# Reading an antibody interface with a DUF982 protein

A tyrosine sits beside a proline near the start of a helix, with small hydrophobic side chains and several arginines nearby. This is our site on the target, a DUF982 domain-containing protein from Rhizobiaceae.

Target sequence: MQQVLWSQPIELDLTSGDVRTVKGPSDALACLAGQWPHRGPYYVAARSACRAAIAGRRTPDEARRLFMFAAEEAHLTAH

Starting antibody Fv: VH: QVQLVQSGAEVKKPGASVKVSCKASGYTFDDYVINWVRQAPGQGLEWMGWISLDGSEKDYAQKVQGRVTMTADTSTSTAYMDLRSLRSDDTAVYYCARILFVSSGKFIGVWGQGTTVTVSS VL: DIVMTQTPLSLSVTPGQPASISCKSSQSLVRSSGKRFLYWYLQKPGQPPQLLIYEASNRFSGVPDRFSGSGSGTDFTLKISRVEAEDVGIYYCMQDIEEPLTFGQGTKVEIK

Co-folded model of the target and the binder:
Amino acid sequence: MQQVLWSQPIELDLTSGDVRTVKGPSDALACLAGQWPHRGPYYVAARSACRAAIAGRRTPDEARRLFMFAAEEAHLTAH
Amino acid sequence: QVQLVQSGAEVKKPGASVKVSCKASGYTFDDYVINWVRQAPGQGLEWMGWISLDGSEKDYAQKVQGRVTMTADTSTSTAYMDLRSLRSDDTAVYYCARILFVSSGKFIGVWGQGTTVTVSS
Amino acid sequence: DIVMTQTPLSLSVTPGQPASISCKSSQSLVRSSGKRFLYWYLQKPGQPPQLLIYEASNRFSGVPDRFSGSGSGTDFTLKISRVEAEDVGIYYCMQDIEEPLTFGQGTKVEIK
């Protein structure tokens, strides 16, 4: 499957102190499936939007925005 | 258009249980969170909790913790709210709703028609 | 829990006149992103609530431009520039910055 990318990657500050570059919905799903600190409604929305963006049903920008909200919900810094 | 269609009104005695259903219809590919909100007669709105439609994630308001179970059936796109040990102050209209901000626009603020639950002895 | 306090609780308005509703929260509803976790709903008689404003100031699709929201931090305002008969109902503010989601007490708007 061809990888969907955001024109502007997200740099996610992990609780470990490391920064992870999230280049698109696939990278985002990997982060959400890993050791994500808090799984609230924006986590669910971001997971769903990223899956849909990979499938071509939703836009990559929509998925990016919801991933940023999910990070904020989890008290992570994303920029 | 996405619609949330709820089960019909219920009349219950104190101590009973009620299970309200909320069927999501009209496709929206990526909205998986249903909130439950109730409204007692002449009163404001009270959040009860939320569930993802795949059932994998949920959280309950502390006030109803221990008496509520929320479930979902992905094959029918239906969420359920089961409230046990009913009391007269559980009399309310129970709504399911998609409250989450964004992104398709059409799907924010979609509320079911409400299910009236009356608890009386 | 975040307490949401609306004023006034009741408002009787001559058609065509403005209305203003205040919502104050016990804690800030703004996170570092600048996102404001404040919503306004209208519940018309006999209907479920319907969304008017999200992120404090953005009108939901189909909401007339006579509705506007403003504010940040803990103080938010909904304004109706010219109240029409179809605007009658109870207005609620709501926050979703943290659980439990909480609503204001409601402001009943009537035509006099």
């Amino acid at each position: 499957m061809q990888q969907v990318l955001w024109s502007q990657p997200i740099e996610l500050d992990l609780t470990s102190g490391d920064v992870r570059t999230v280049k698109g919905p696939s990278d985002a799903l990997a982060c959400l499936a890993g050791q994500w600190p808090h799984r609230g409604p924006y986590y669910v929305a971001a997971r769903s939007a990223c899956r849909a963006a990979i499938a071509g049903r939703r836009t990559p920008d929509e998925a990016r925005r919801l991933f940023m909200f999910a990070a904020e919900e989890a008290h992570l810094t994303a920029h | 258009q996405v619609q949330l269609v709820q089960s019909g009104a219920e009349v219950k005695k104190p101590g009973a249980s009620v299970k309200v259903s909320c069927k999501a219809s009209g496709y929206t590919f990526d909205d998986y969170v249903i909130n439950w909100v109730r409204q007692a007669p002449g009163q404001g709105l009270e959040w009860m909790g939320w569930i993802s439609l795949d059932g994998s994630e949920k959280d309950y308001a502390q006030k109803v913790q221990g008496r509520v179970t929320m479930t979902a059936d992905t094959s029918t796109s239906t969420a359920y709210m089961d409230l046990r040990s009913l009391r007269s102050d559980d009399t309310a209209v129970y709504y399911c709703a998609r409250i989450l901000f964004v992104s398709s626009g059409k799907f924010i603020g979609v509320w079911g028609q409400g299910t009236t639950v009356t608890v009386s002895s | 829990d975040i307490v949401m306090t609306q004023t006034p609780l009741s408002l009787s308005v001559t058609p065509g006149q403005p209305a203003s509703i205040s919502c104050k929260s016990s804690q800030s509803l703004v996170r570092s992103s600048g996102k404001r976790f404040l919503y306004w709903y209208l519940q018309k008689p006999g209907q479920p609530p319907q969304l008017l404003i999200y992120e404090a100031s953005n009108r939901f699709s189909g909401v007339p431009d006579r509705f506007s929201g403003s504010g940040s931090g803990t103080d938010f305002t909904l304004k109706i520039s010219r109240v029409e008969a179809e605007d009658v109902g109870i207005y609620y503010c709501m926050q979703d910055i943290e659980e439990p989601l909480t609503f204001g007490q409601g402001t009943k708007v009537e035509i006099k």

Every structure and outcome here is computed, with nothing measured in a lab. Numbering is sequential along each chain; binder residues carry VH or VL, and unprefixed residues are the target's. Each candidate is compared with the baseline, the best design so far.

## VH V102I, VH S103E and VH F107V

Do these three CDR-H3 mutations make the binder stick better? Prediction: yes, binding improves.

VH I102 now grazes R58, E62 and L66, and VH E103 brings a negative charge near R65. VH position 107 makes no lasting contact before or after. The loop may fit better, though no mutation can take the credit alone. All three enter the baseline.

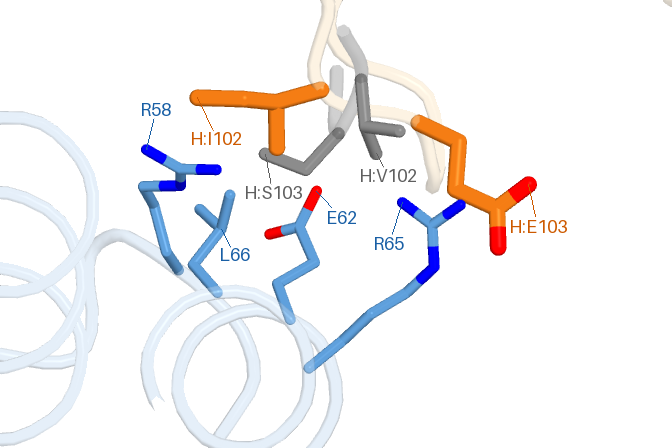
VH V102I and VH S103E near R58, E62, R65 and L66, with old side chains gray, new ones orange and target residues blue. These views use one predicted model apiece and draw its polar contacts as dashes; a bond that most other predictions lack is treated as absent in the text.

## VH D30Y

Does VH D30Y leave the target more firmly bound? Prediction: no, less firmly.

This CDR-H1 aspartate forms a salt bridge with R57. Tyrosine instead lies against R58 and hydrogen-bonds to it, while bridges elsewhere to R47 and R65 disappear. The ring's new contacts apparently fail to repay the disturbance.

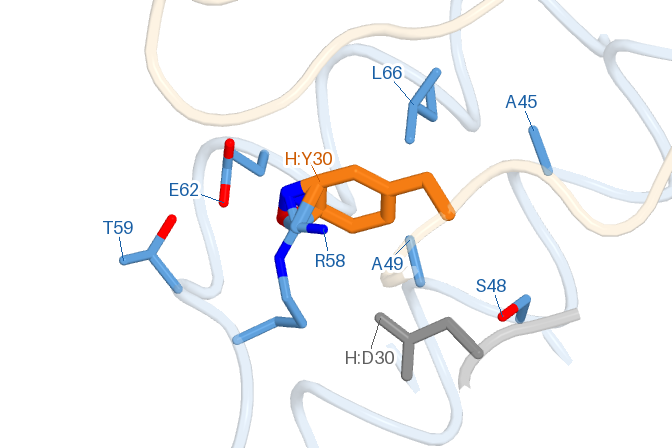
VH D30Y near S48, R58 and E62, with the old binder laid onto the new pose.

## VL S33K

Should we prioritize VL S33K? Prediction: no, binding falls.

The CDR-L1 serine makes hydrogen bonds with E72, including through backbone. Lysine only brushes M68, E72 and A78. Although its charge complements E72, a short polar group seems better placed to engage it.

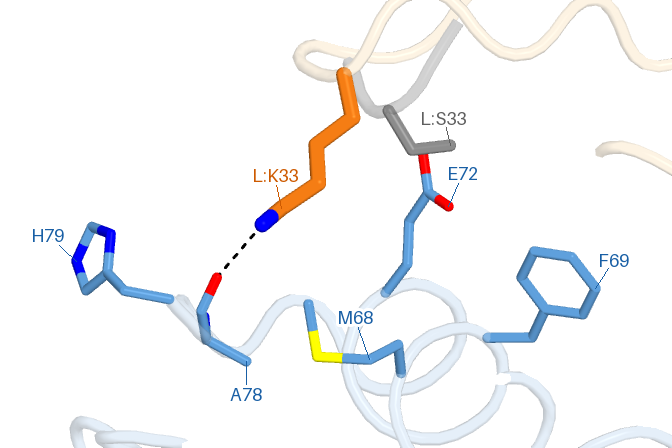
VL S33K near M68, F69, E72 and A78.

## VH V33W, VH K106V and VL S32E

True or false: this trio strengthens binding. Prediction: false, it gets far weaker.

In CDR-H1, VH W33 keeps valine's contacts with P41 and V44 and adds A45. VH V106 reaches Y42, and VL E32 gains a backbone hydrogen bond with E72. Yet VH L100 leaves Y42, and VL E55 loses its bridge to R65. Tryptophan may crowd the helix, but its effect is not isolated.

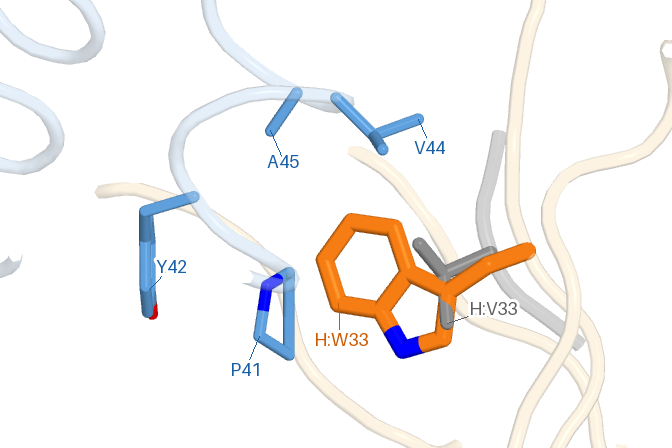
VH V33W beside P41, Y42, V44 and A45.

## VH E57Y, VH L100I and VL S33N

Would the binder do better or worse with these mutations? Prediction: neither, it should be similar.

VH Y57 still rests on Y43 and V44 but lacks glutamate's bridge to R39. VH I100 gives up Y42 and A45, while VL N33 retains a hydrogen bond to E72. The pose shifts, bringing VH I99 and VH F101 onto P41, which may compensate. The baseline stays.

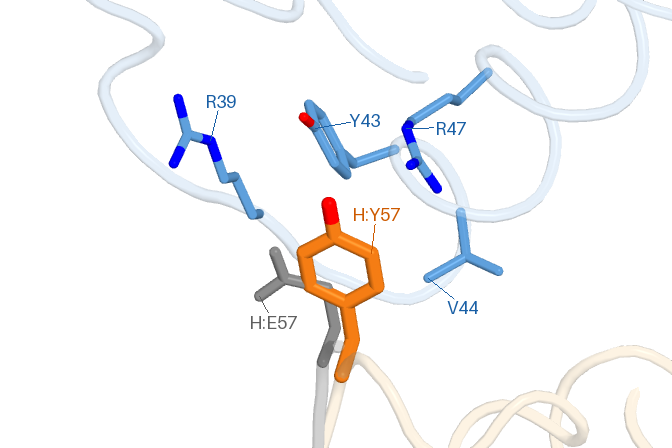
VH E57Y beside R39, Y43, V44 and R47.

## VH T28W, VH V33Y and VL E55V

Does this combination improve binding? Prediction: no, it makes binding much worse.

VH position 28 stays clear of the target. VH Y33 keeps P41 but loses V44, VL V55 cannot form glutamate's bridge to R65, and the binder shifts. Again an aromatic at VH position 33 accompanies a large drop, though the lost charge could also contribute.

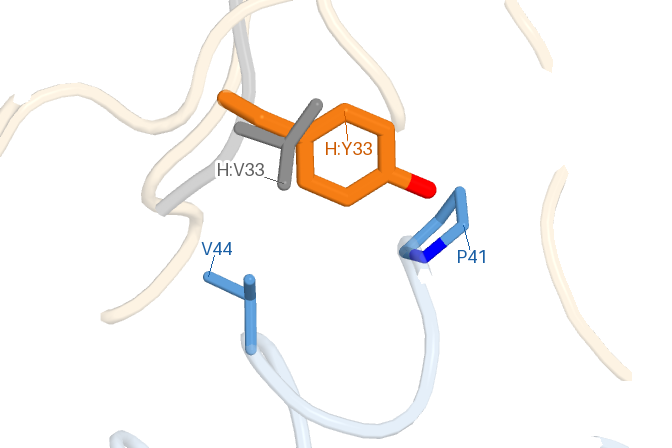
VH V33Y beside P41 and V44.

## VH S52K, VL S32G and VL Y39H

Do these mutations help the binder stick? Prediction: no, binding is far worse.

In the baseline, VH S52 sits against V44, while VL S32 skims E72 and VL Y39 skims Y42. The candidate cannot be placed reliably, so its contacts are unknown. A long, positive lysine near R47 is one plausible difficulty.

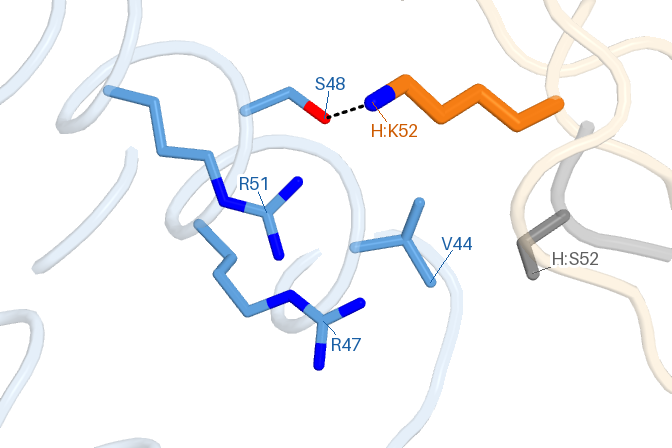
VH S52K with V44, R47, S48 and R51.

## VH D54S

Is the target held more firmly after VH D54S? Prediction: no, about as firmly.

In CDR-H2, aspartate's salt bridge with R47 gives way to a glancing contact. VH S56 also loses its hydrogen bond to R47, and VH E57 leaves R39. These polar links may be worth little because water competes for them. The baseline keeps aspartate.

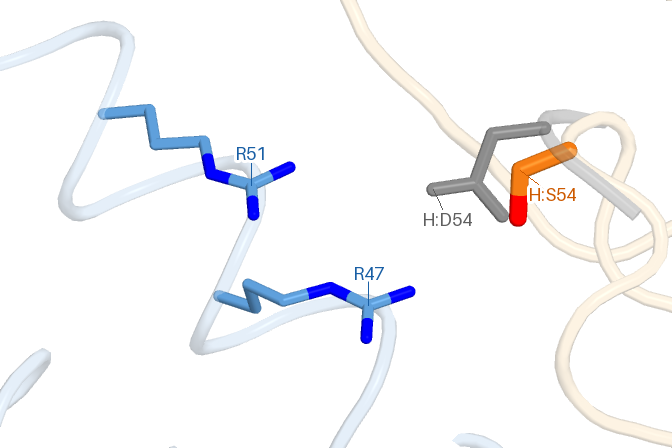
VH D54S near R47 and R51.

## VH D54N, VH L100F and VL R31G

Should this candidate move up our list? Prediction: no, binding falls sharply.

VH N54 loses the R47 bridge, VH F100 keeps Y42 but trades A45 for P41, and VL G31 gives up arginine's packing against E72. Since serine is tolerated at VH position 54, suspicion falls more on the other two mutations.

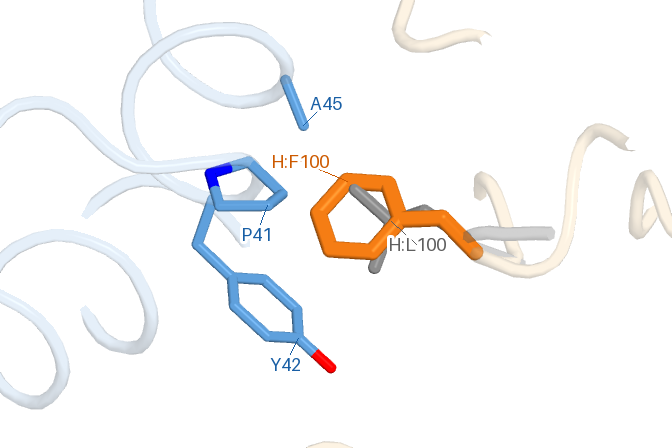
VH L100F beside P41, Y42 and A45.

## VH Y32F, VL S33G and VL F37P

True or false: these mutations tighten binding. Prediction: false, binding weakens.

VH F32 grazes V44 just as tyrosine does. The visible losses lie mainly in CDR-L1, where VL G33 drops the hydrogen bonds to E72 and VL P37 removes a ring from Y42. Glycine and proline might also alter the loop's shape.

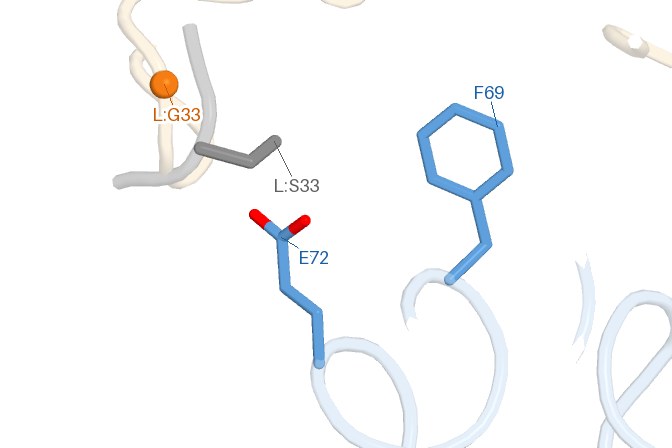
VL S33G near F69 and E72.

## VL K35D

Would binding be better or worse after VL K35D? Prediction: worse, apparently.

This CDR-L1 lysine lies along Y42 and F69. Aspartate keeps F69 and gains a salt bridge with R65, but leaves Y42, and VL S33 loses its bonds to E72. Lysine's long aliphatic stem may suit these rings well enough to outweigh a new charge pair.

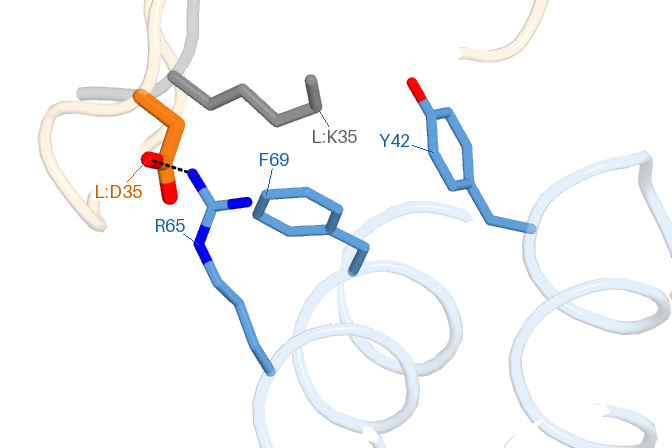
VL K35D among Y42, R65 and F69.

## VH E103S, VL R31E and VL K35D

Does this set improve binding? Prediction: no, it makes binding far worse.

The baseline has VH E103 near E62 and R65, VL R31 against E72, and VL K35 on Y42 and F69. No trustworthy pose emerges for the candidate. Two charge reversals in a loop facing acidic E72 suggest repulsion, but there are no contacts to confirm it.

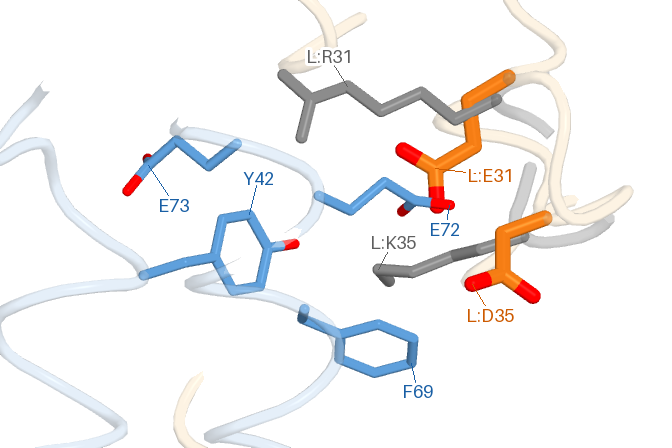
VL R31E and VL K35D near Y42, F69, E72 and E73, with the candidate laid onto the earlier pose.

## VH E57M, VH L100Y and VH E103Y

Does the binder stick better with these three? Prediction: no, it binds worse.

VH M57 preserves packing with R39, Y43 and V44, without the salt bridge. VH Y100 only brushes Y42, whereas leucine nestles against Y42 and A45. VH Y103 meets R58 instead of skimming E62 and R65. Poorer packing and the removal of two acids facing a basic surface could both matter.

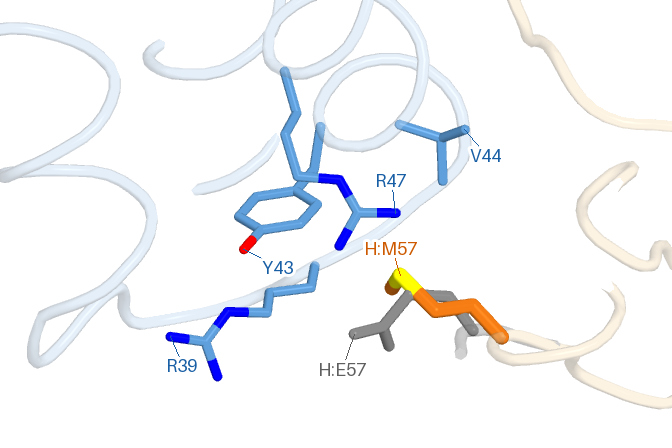
VH E57M beside R39, Y43, V44 and R47.

## VL F37I

Does VL F37I give a firmer hold than the baseline? Prediction: no, a looser one.

Phenylalanine in CDR-L1 presses against Y42, while isoleucine makes no stable contact. VL K35 also leaves Y42 and VL E55 loses its R65 bridge, although VH F101 gains a backbone hydrogen bond with Y42. Hydrophobicity alone seems insufficient without the ring's reach and flat face.

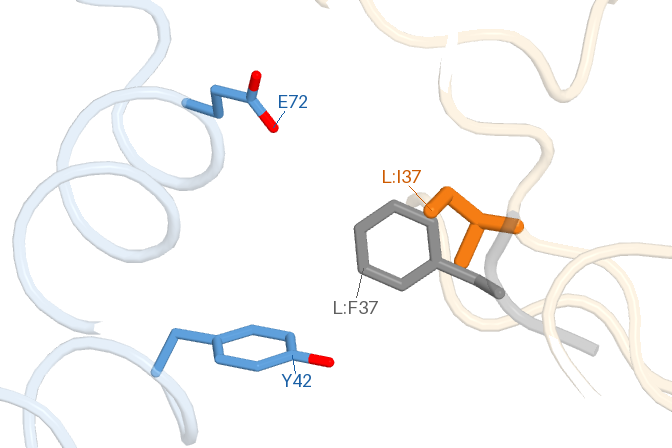
VL F37I near Y42 and E72.

## VH Y32V

Should we prioritize VH Y32V? Prediction: yes, binding rises.

The CDR-H1 tyrosine scarcely reaches V44, and valine has no sustained contact, so the benefit is probably indirect. The pose shifts: VH I99 and VH F101 settle onto P41, and VH D31 switches its salt bridge from R47 to R58. Meanwhile, VH L100 leaves Y42 and VL R31 stops packing against E72. A smaller side chain may permit this reseating. The mutation joins the baseline.

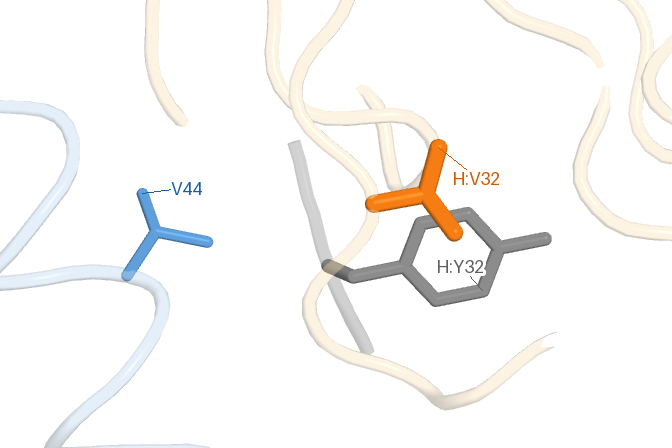
VH Y32V near V44.

## VH D30E, VH G105L and VH K106D

True or false: this combination strengthens binding. Prediction: false, it becomes much weaker.

VH E30 turns a faint contact with R57 into a salt bridge. In CDR-H3, however, VH G105 and VH K106 make backbone hydrogen bonds with Y42, and the lysine lies against P41 and Y42. Their replacements lose all of this as the pose shifts. Disrupting that loop is the likeliest cause, though the mutations are not tested separately.

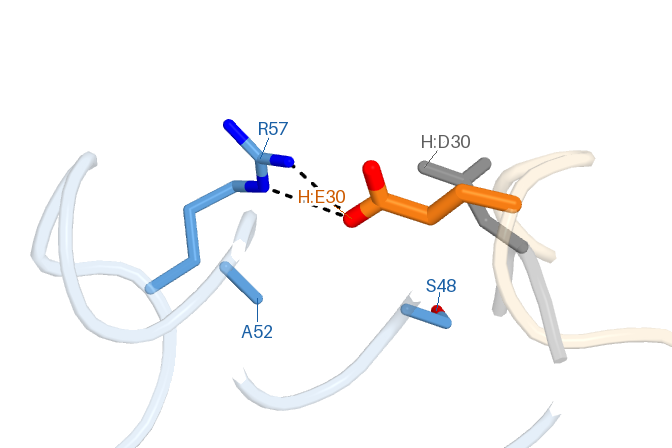
VH D30E near S48, A52 and R57.

## What this target wants

The best design carries VH Y32V, VH V102I, VH S103E and VH F107V. It is predicted to bind far better than the start, with a confidently modelled interface.

Its sequence: VH: QVQLVQSGAEVKKPGASVKVSCKASGYTFDDVVINWVRQAPGQGLEWMGWISLDGSEKDYAQKVQGRVTMTADTSTSTAYMDLRSLRSDDTAVYYCARILFIESGKVIGVWGQGTTVTVSS VL: DIVMTQTPLSLSVTPGQPASISCKSSQSLVRSSGKRFLYWYLQKPGQPPQLLIYEASNRFSGVPDRFSGSGSGTDFTLKISRVEAEDVGIYYCMQDIEEPLTFGQGTKVEIK

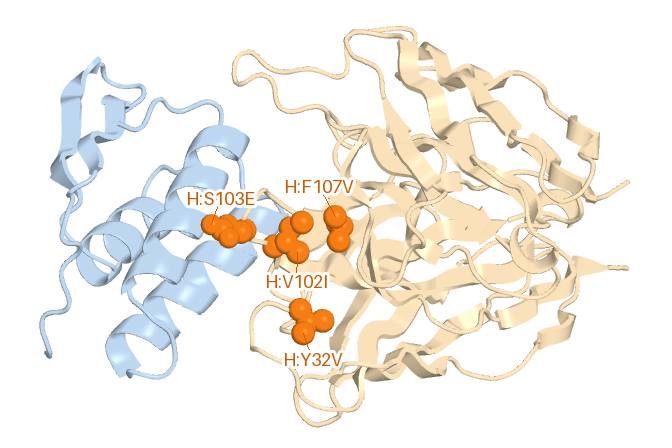
The final complex, with the target pale blue, the binder pale orange and side chains that differ from the start as orange spheres.

The predictions favor a close hydrophobic fit around P41, Y42 and V44. VH V33, VH W50 and VH S52 cover the P41 and V44 patch, while VH I99, VH F101 and the stem of VH K106 gather around P41 and Y42. Backbone hydrogen bonds tie VH G105 and VH K106 to Y42, and VH I102 and VH E103 to R65. Valine is preferred to tyrosine at VH position 32. The acids VH D31, VH D54 and VH E57 meet surrounding arginines, though the last two appear replaceable.

In the earlier pose, the predictions also favor aromatic VL F37, long VL K35 and a short hydrogen-bonding residue at VL position 33, although none is among the final design's main contacts. They disfavor tyrosine at VH position 30 and, on evidence from combined mutations only, bulk at VH positions 33, 52 and 105, aromatics at VH position 100, and a strongly acidic CDR-L1.